Engineer: An arginine stands out in this site, midway along a helical stretch that mixes charged and hydrophobic side chains. It belongs to a bacterial DUF4351 domain-containing protein, possibly shown here as just one domain.

The target sequence is: MPYLSTIERMAIKRGFEKGRSEGRSEGRSEGQALGQAELLARILRRRFGELPAWAERRLAQATSVQLEGWTDRVLDAATLEAVFD

The starting minibinder is: SKKERDAVYEEAKSTTKLREKALKKSNFSKKDKKRLKKILKKMKKTLKKFKKVSKSGSPGAEEKLKKLIQELGKLMYQFDKAFKKAAKEKAAAS

Co-folded model of the target and the binder:
């Protein structure tokens, strides 16, 4: 997909594989979280500039629970690290 | 804050535009384009709601904005999954 970065492609791939293995209801929740990973990464880059490797790795490997929590903090956090706490 | 909300809106708008451009450049079937356009329409509606709620400044606005970000993520995944399937089908047909 021409509009995605490498880290976004990895996040989508992981959710697609999880969706197949976990069944429809659980897979749908994980799939929704992967769309959140792409949006969150773009927001973080706009706010904080180029992301360090640790942040990109966390976004690529995130669970749905992690992404929901980080998304809740993205509007309020003052620093990149505070988003991931 | 207004700065953080503006960043969210601008990135969501930008990535929605990129998806729309990719669809317009595609040679996908009418059926696949119609399906993908439906998802884009929902994304645009969600963006419009985000902008409206962001401007309101009401006490419940922050919770609504968080839910709208989550909805956008869901719609973006749905679009990407359908786009990948359509591209794979078109490559196989050529």
């Amino acid at each position: 997909m021409p509009y995605l970065s490498t880290i976004e492609r990895m996040a989508i791939k992981r959710g697609f594989e999880k969706g197949r293995s976990e069944g429809r209801s659980e897979g749908r929740s994980e799939g929704q979280a992967l769309g959140q990973a792409e949006l969150l990464a773009r927001i973080l880059r706009r706010r904080f500039g180029e992301l360090p490797a640790w942040a990109e790795r966390r976004l690529a490997q995130a669970t749905s629970v992690q992404l929901e929590g980080w998304t809740d903090r993205v509007l309020d956090a003052a620093t990149l690290e505070a988003v991931f706490d | 804050s207004k700065k953080e909300r503006d960043a969210v809106y601008e990135e969501a708008k930008s990535t929605t535009k990129l998806r729309e451009k990719a669809l317009k450049k595609s040679n996908f079937s009418k059926k696949d384009k119609k399906r993908l356009k439906k998802i884009l329409k929902k994304m645009k509606k969600t963006l419009k709601k985000f902008k409206k709620v962001s401007k309101s400044g009401s006490p419940g606005a922050e919770e609504k904005l968080k839910k709208l970000i989550q909805e956008l993520g869901k719609l973006m995944y749905q679009f990407d999954k359908a786009f990948k399937k359509a591209a794979k089908e078109k490559a196989a047909a050529s």

How do they meet?

Analyst: That arginine is target Arg42, which meets the binder's first helix. The binder's third helix lies across target Leu39, Thr71 and Leu75. All structures and binding effects here are computed predictions, not experimental findings.

Engineer: The first trial changes binder Glu11 to Tyr. Would that hurt the binder's grip?

Analyst: Yes, it is predicted to weaken binding. Glu11, in the first helix, forms salt bridges with target Arg42 and Arg46 and rests against Ile43. With tyrosine, the binder has no reliable placement, probably because a neutral ring cannot replace an acid between those arginines. Glu11 stays.

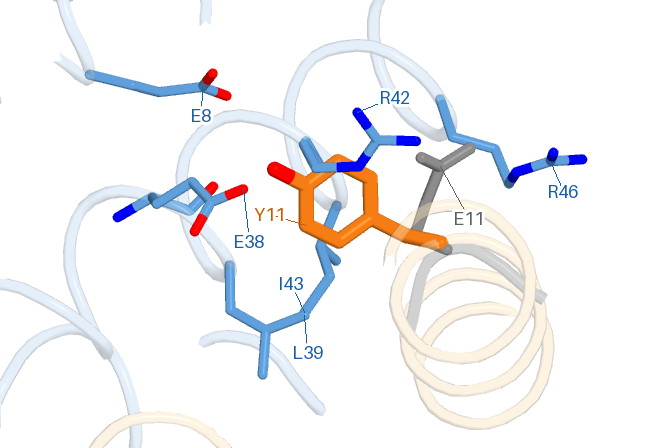
Glu11 to Tyr overlaid on the earlier pose, with the old side chain gray, the new one orange, and target residues including Arg42, Ile43 and Arg46 blue. In every panel, a dashed line is a polar contact in that particular model; a bond that most other predictions lack is treated as absent in the text.

Engineer: Compare the Gly73 to Leu variant with the running best: which binds more tightly?

Analyst: The running best does, in the predictions. Gly73, in the third helix, only grazes target Gln32, Gly35 and Gln36. The variant's position is uncertain, but glycine plausibly lets the helices approach closely, leaving no room for leucine.

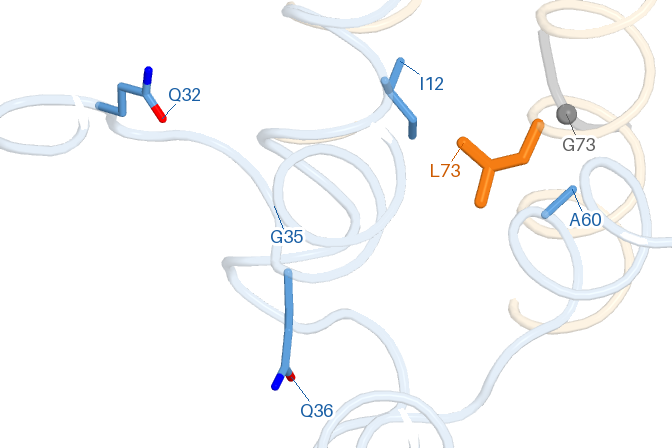
Gly73 to Leu, with target Gln32, Gly35 and Gln36.

Engineer: Does Asp80 to Glu strengthen the binder's hold?

Analyst: No, predicted binding gets weaker. Asp80, in the third helix, touches target Met1, Tyr3 and Ile12 and hydrogen-bonds to Tyr3, close to the like charge of Glu38. Glutamate gives no dependable arrangement. Its extra length may spoil that fit without relieving the repulsion.

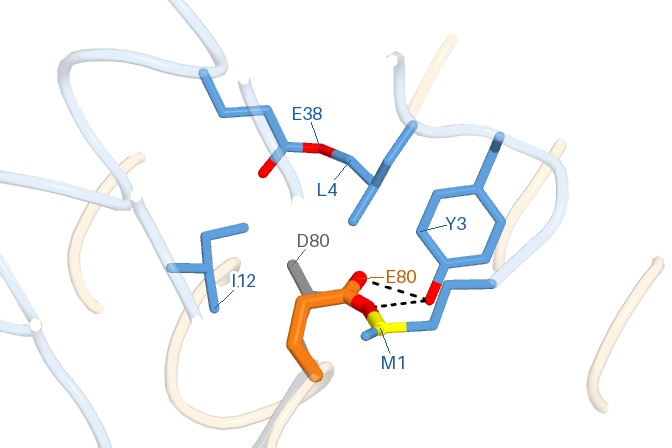
Asp80 to Glu, with target Met1, Tyr3, Ile12 and Glu38.

Engineer: Would you expect Met76 to Glu to help the binder engage?

Analyst: No, it is expected to hinder engagement. Met76 lies against target Glu38 and Leu39 from the third helix, and the variant has no clear docking position. The substitution likely removes hydrophobic cover from the leucine while setting one acid beside another.

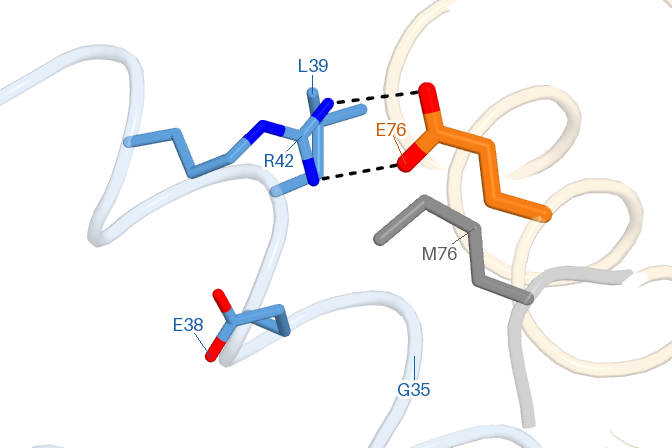
Met76 to Glu, with target Gly35, Glu38, Leu39 and Arg42.

Engineer: Would Val8 to Lys hurt the grip?

Analyst: Yes, modelled binding weakens. Val8 gives the first helix a compact hydrophobic contact with target Ile43. The lysine variant cannot be placed with confidence. A long, positive side chain seems poorly suited to a nonpolar spot bordered by arginines.

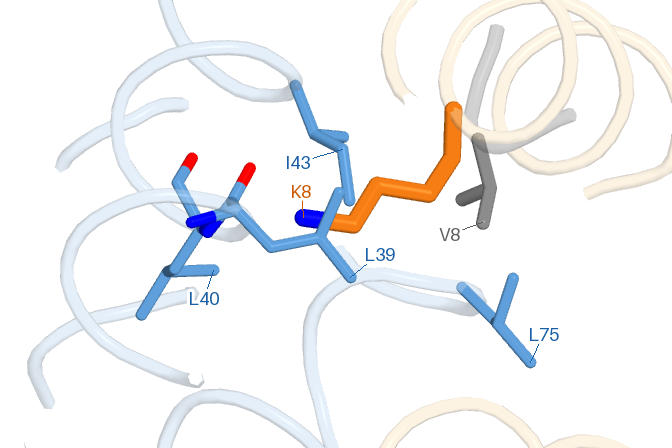
Val8 to Lys overlaid on the earlier pose, with target Leu39, Leu40, Ile43 and Leu75.

Engineer: Which binds more tightly, the Phe79 to Ile variant or the running best?

Analyst: The running best is predicted to. Phe79, in the third helix, leans on target Tyr3, and with isoleucine the binding geometry becomes uncertain. The shorter, branched side chain may miss that ring or support the binder's own helices less well.

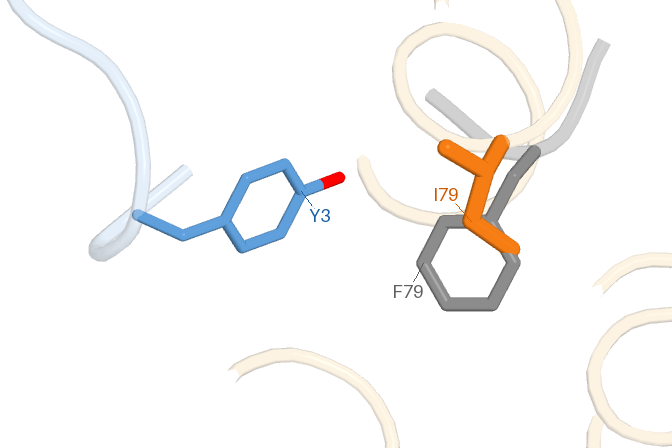
Phe79 to Ile overlaid on the earlier pose, with target Tyr3.

Engineer: Does Lys84 to Glu strengthen the hold?

Analyst: No, computed binding stays roughly where it was. Either side chain, late in the third helix, only brushes target Met1, which may explain why reversing the charge matters little. Binder Ala7 gains contact with target Arg47 without evident benefit. Lys84 stays.

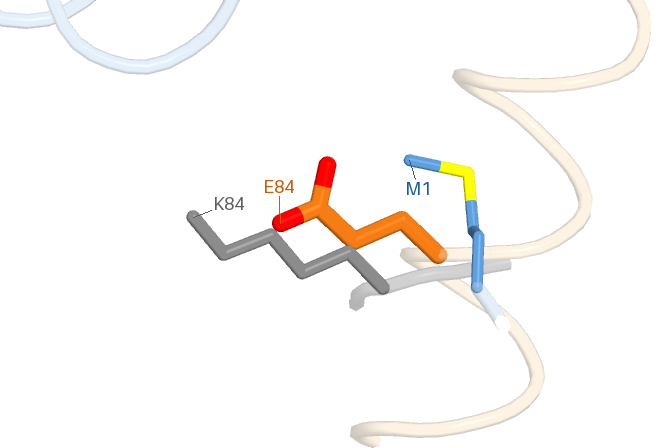
Lys84 to Glu, with target Met1.

Engineer: Would you expect Ile69 to Glu to help?

Analyst: No, the prediction is poorer engagement. Ile69, in the third helix, sits against target Thr71 and Leu75. Glutamate leaves the complex poorly defined, probably because burying a charge on that largely nonpolar patch is costly. The starting design is still the running best.

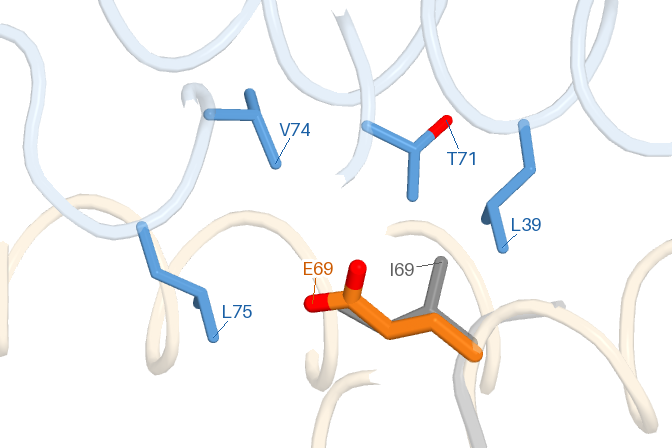
Ile69 to Glu overlaid on the earlier pose, with target Leu39, Thr71, Val74 and Leu75.

Engineer: Would Lys81 to Leu hurt the grip?

Analyst: No, it is predicted to improve it, and Leu81 is carried forward. Lys81, in the third helix, touches target Phe16, whereas leucine has no consistent target partner. The binder shifts, and its Gln70 now meets target Thr71 and hydrogen-bonds to Asp72 and the Glu68 backbone. Binder Ala22 and Phe79 leave target Tyr3, and binder Lys74 leaves target Gln32. The benefit therefore seems indirect, arising from the new seating.

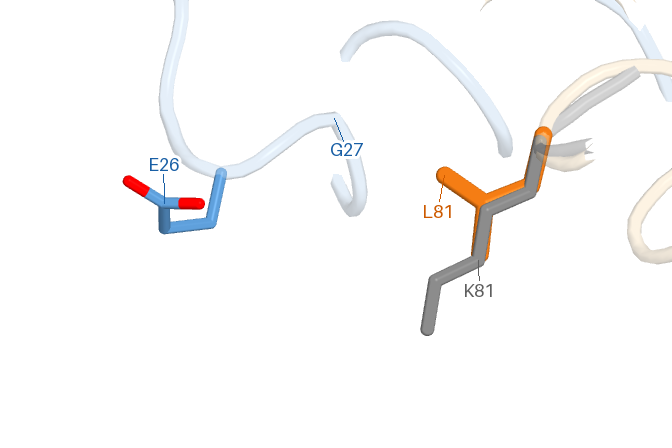
Lys81 to Leu, with the old binder overlaid on the new pose beside target Glu26 and Gly27.

Engineer: Compare Gln78 to Asp with the running best: which binds more tightly?

Analyst: The running best, by prediction, so Gln78 stays. This third-helix glutamine has no persistent target contact, and the aspartate variant has no trustworthy placement. The contacts do not explain the loss.

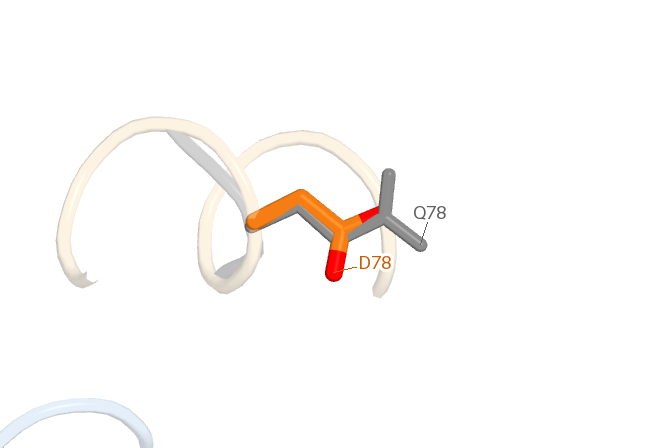
Gln78 to Asp overlaid on the earlier pose, with no target residue close enough to draw.

Engineer: Does Leu18 to Glu strengthen the hold?

Analyst: No, modelled binding gets weaker. Leu18, in the first helix, skims target Glu8 and Arg42. Glutamate forms a salt bridge with that arginine, and the binder shifts, regaining contacts with target Tyr3. However, binder Ser14 loses its hydrogen bond to target Arg42, binder Lys66 its salt bridge to target Asp76, and binder Gln70 its bond to the target Glu68 backbone. Those losses may outweigh the gains.

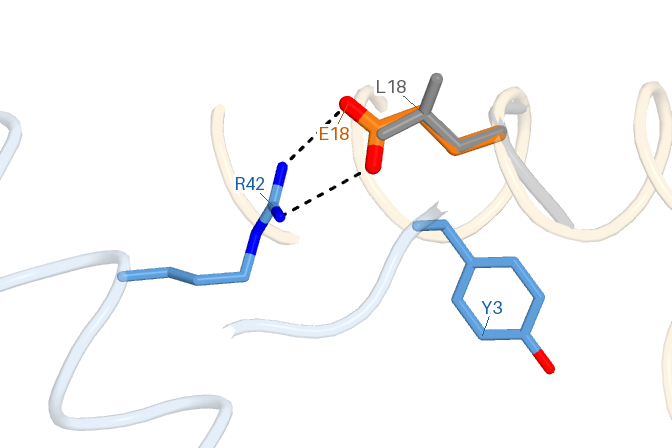
Leu18 to Glu, with the old binder overlaid on the new pose beside target Tyr3 and Arg42.

Engineer: Would you expect Tyr77 to Gly to help engagement?

Analyst: Yes, it is predicted to help, and Gly77 joins the running best. Despite its size, this third-helix tyrosine only grazes target Gly31, Gln32, Gly35 and Gln36; glycine still grazes the first three. The binder resettles, bringing its Ala22 and Phe79 onto target Tyr3 and its Asp80 onto target Met1. Removing the ring probably eases the approach to this glycine-rich stretch.

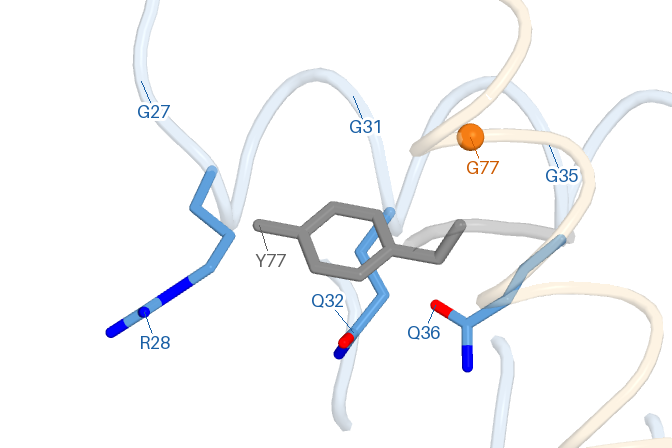
Tyr77 to Gly, with target Gly31, Gln32, Gly35 and Gln36.

Engineer: Would Lys84 to Arg hurt the grip?

Analyst: No, binding is expected to hold steady. Lysine scarcely reaches target Met1, while arginine rests on both Met1 and Phe16. Extra contact at this edge apparently adds little, and the substitution is not kept.

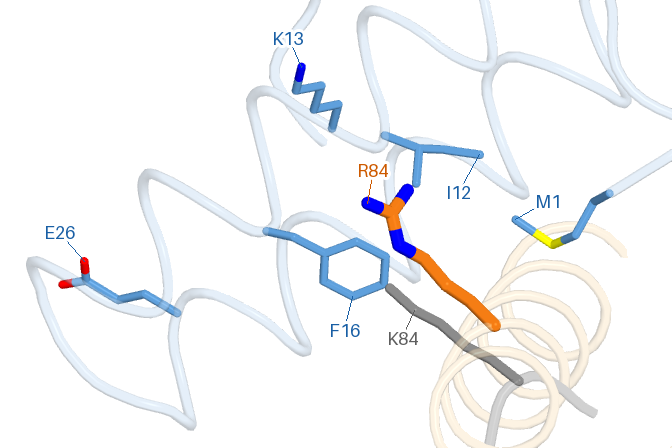
Lys84 to Arg, with target Met1, Ile12 and Phe16.

Engineer: Between Leu65 to Met and the running best, which binds more tightly?

Analyst: Neither; the predictions look equivalent. Both third-helix side chains lightly touch target Leu75, and binder Lys74 picks up contact with target Gln36. These similarly sized hydrophobic residues seem interchangeable here. Leu65 stays.

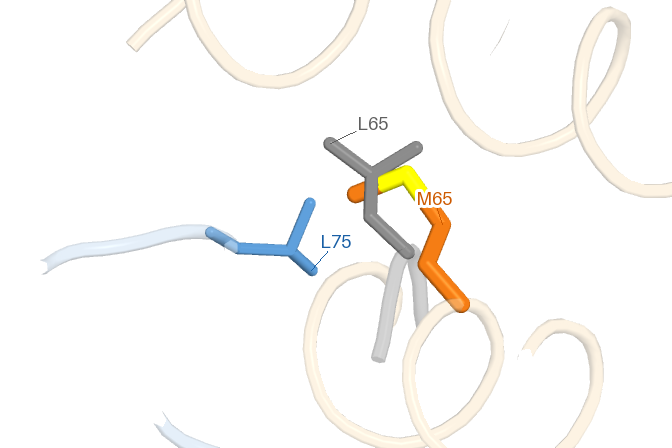
Leu65 to Met, with target Leu75.

Engineer: Do Arg19 to Tyr, Ala22 to Ile, Gln70 to Leu and Gly73 to Leu together strengthen the hold?

Analyst: No, predicted binding gets far weaker, with no credible docked arrangement. In the running best, binder Arg19 forms a salt bridge with target Glu38 and, like Ala22 on the same first helix, touches target Tyr3. Binder Gln70 hydrogen-bonds to target Asp72 and the Glu68 backbone, while binder Gly73 skims the surface around target Gly35. The set removes polar partners and adds bulk. Leu73, already unfavorable alone, is a suspect, but the blame cannot be apportioned.

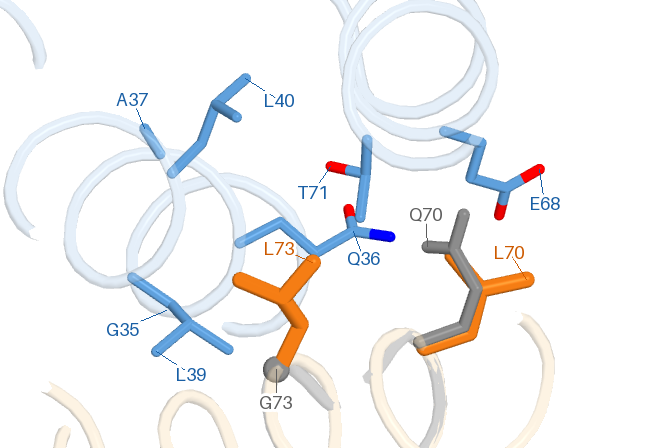
Gly73 to Leu and Gln70 to Leu overlaid on the earlier pose, with target Gly35, Gln36, Leu39, Glu68 and Thr71.

Engineer: Would you expect Glu4 to Ala to help?

Analyst: Yes, it helps in the predictions, and Ala4 is kept. Glu4, early in the first helix, touches target Arg47 and Leu75 and forms a salt bridge with the arginine. Alanine keeps both contacts without the bridge. Binder Ser1 gains a backbone-to-backbone hydrogen bond with target Leu75, while binder Ala7 and Lys74 meet target Arg47 and Gln36, respectively. A snugger fit may be worth more than this charge pair.

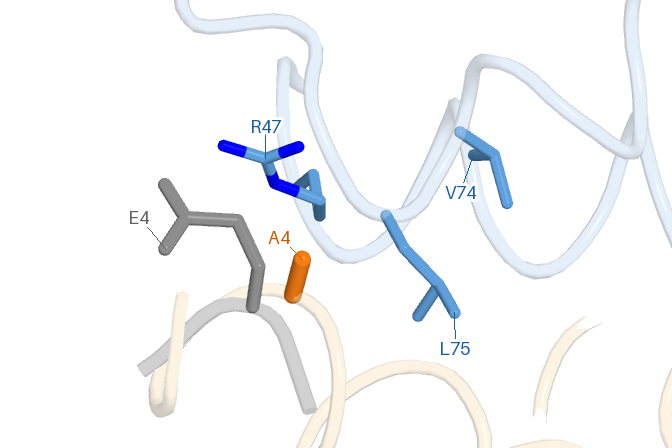
Glu4 to Ala, with target Arg47, Val74 and Leu75.

Engineer: Would combining Arg19 to Ala, Leu65 to Ile, Lys74 to Arg and Phe79 to Leu hurt the grip?

Analyst: Yes, computed binding weakens greatly, and the binder's position becomes unclear. Beforehand, binder Arg19 pairs with target Glu38 and shares target Tyr3 with binder Phe79. Binder Leu65 meets target Leu75, and binder Lys74 lies along target Gln32 and Gln36. Both sharply unfavorable sets remove Arg19, suggesting that its salt bridge matters, though no trial isolates it.

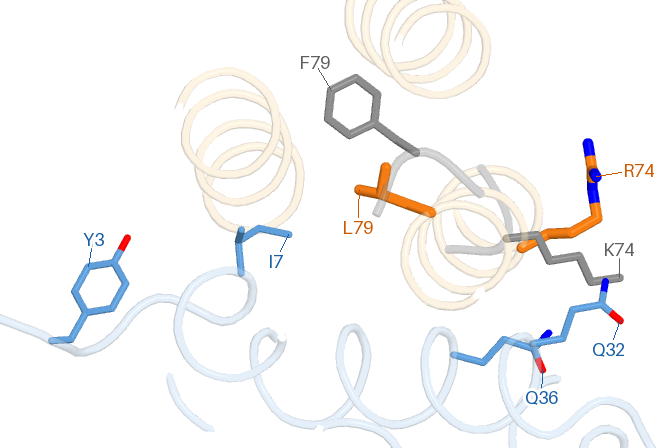
Lys74 to Arg and Phe79 to Leu, with target Tyr3, Ile7, Gln32 and Gln36.

Engineer: Compare a variant carrying Ser14 to Thr, Thr15 to Val, Leu18 to Glu and Lys84 to Arg with the running best: which binds more tightly?

Analyst: The variant is predicted to, and all four substitutions carry forward. In the first helix, Thr14 brushes target Arg42 where serine has no lasting contact, and Val15 keeps threonine's contact with it. Glu18 trades leucine's contact with target Tyr3 for a salt bridge to the same arginine. Binder Arg84 pairs with target Glu8, replacing lysine's contacts with Met1 and Phe16. Elsewhere, binder Leu72 gains target Leu39, while binder Glu62 and Leu81 lose target Leu75 and Gly31, respectively.

On earlier designs, Glu18 alone is unfavorable and Arg84 alone is neutral, so the gain may depend on the combination or the changed background. No single substitution earns the credit.

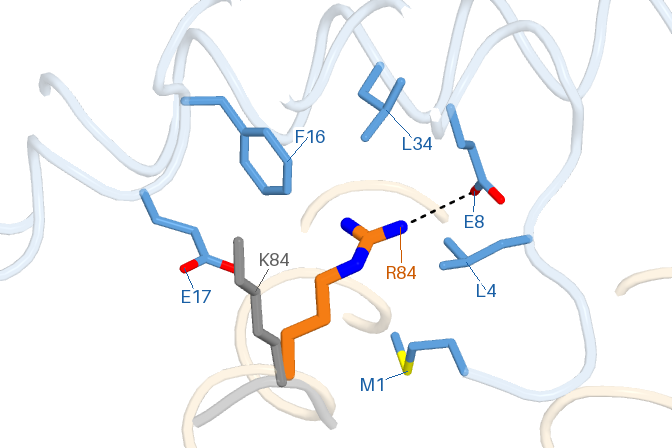
Lys84 to Arg, with target Met1, Glu8 and Phe16.

Engineer: Does Gln78 to Asp strengthen the hold of this running best?

Analyst: Yes, it strengthens predicted binding and is kept. Gln78 now lightly touches target Arg28 and Gln32. Aspartate forms a salt bridge with that arginine, and lies against the glutamine and hydrogen-bonds to it. The same substitution is unfavorable earlier, when this position has no steady partner, so the intervening changes have probably brought those target residues within reach.

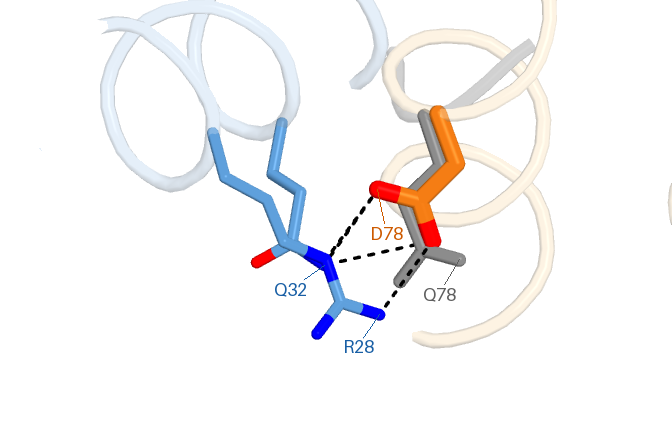
Gln78 to Asp, with target Arg28 and Gln32.

Engineer: Which design comes out best overall?

Analyst: That one, with far better predicted binding than the start. It carries Ala4, Thr14, Val15, Glu18, Gly77, Asp78, Leu81 and Arg84.

Its sequence is: SKKARDAVYEEAKTVTKEREKALKKSNFSKKDKKRLKKILKKMKKTLKKFKKVSKSGSPGAEEKLKKLIQELGKLMGDFDLAFRKAAKEKAAAS

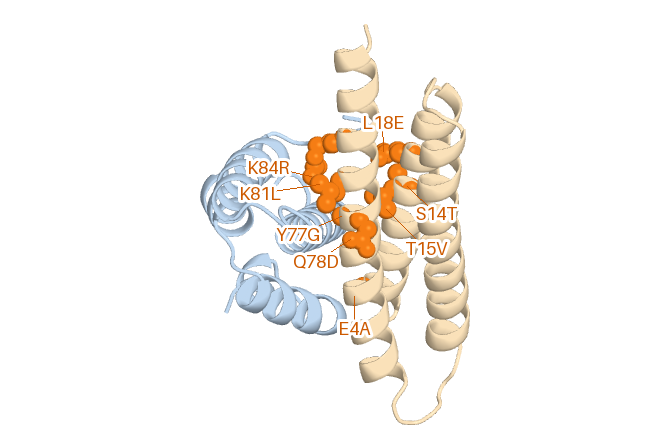
The whole final complex, with the target pale blue, the binder pale orange, and side chains that differ from the start as orange spheres.

Engineer: What does this target want from a binder?

Analyst: The predictions favor a hydrophobic center bordered by matched charges. Nonpolar side chains suit binder positions 8, 69 and 76, covering target Ile43, Leu75 and Leu39, respectively; the charged replacement tried at each is unfavorable. An acid suits binder position 11, between target Arg42 and Arg46. Acids at binder positions 18 and 78 pair with target Arg42 and Arg28, but feature in improvements only on later designs. Binder Arg19, paired with target Glu38, and the hydrogen-bonding binder Gln70 look worth preserving, though neither is changed alone.

The predictions also favor small residues where the chains seem to approach closely: glycine at binder positions 73 and 77, facing the target's glycine-rich helix, and alanine at position 4. Leucine is favored at binder position 81, apparently through overall seating. They disfavor even the modest binder swaps Phe79 to Ile and Asp80 to Glu in the starting design. Above all, they favor judging a salt bridge by what happens across the whole interface when it is added or removed.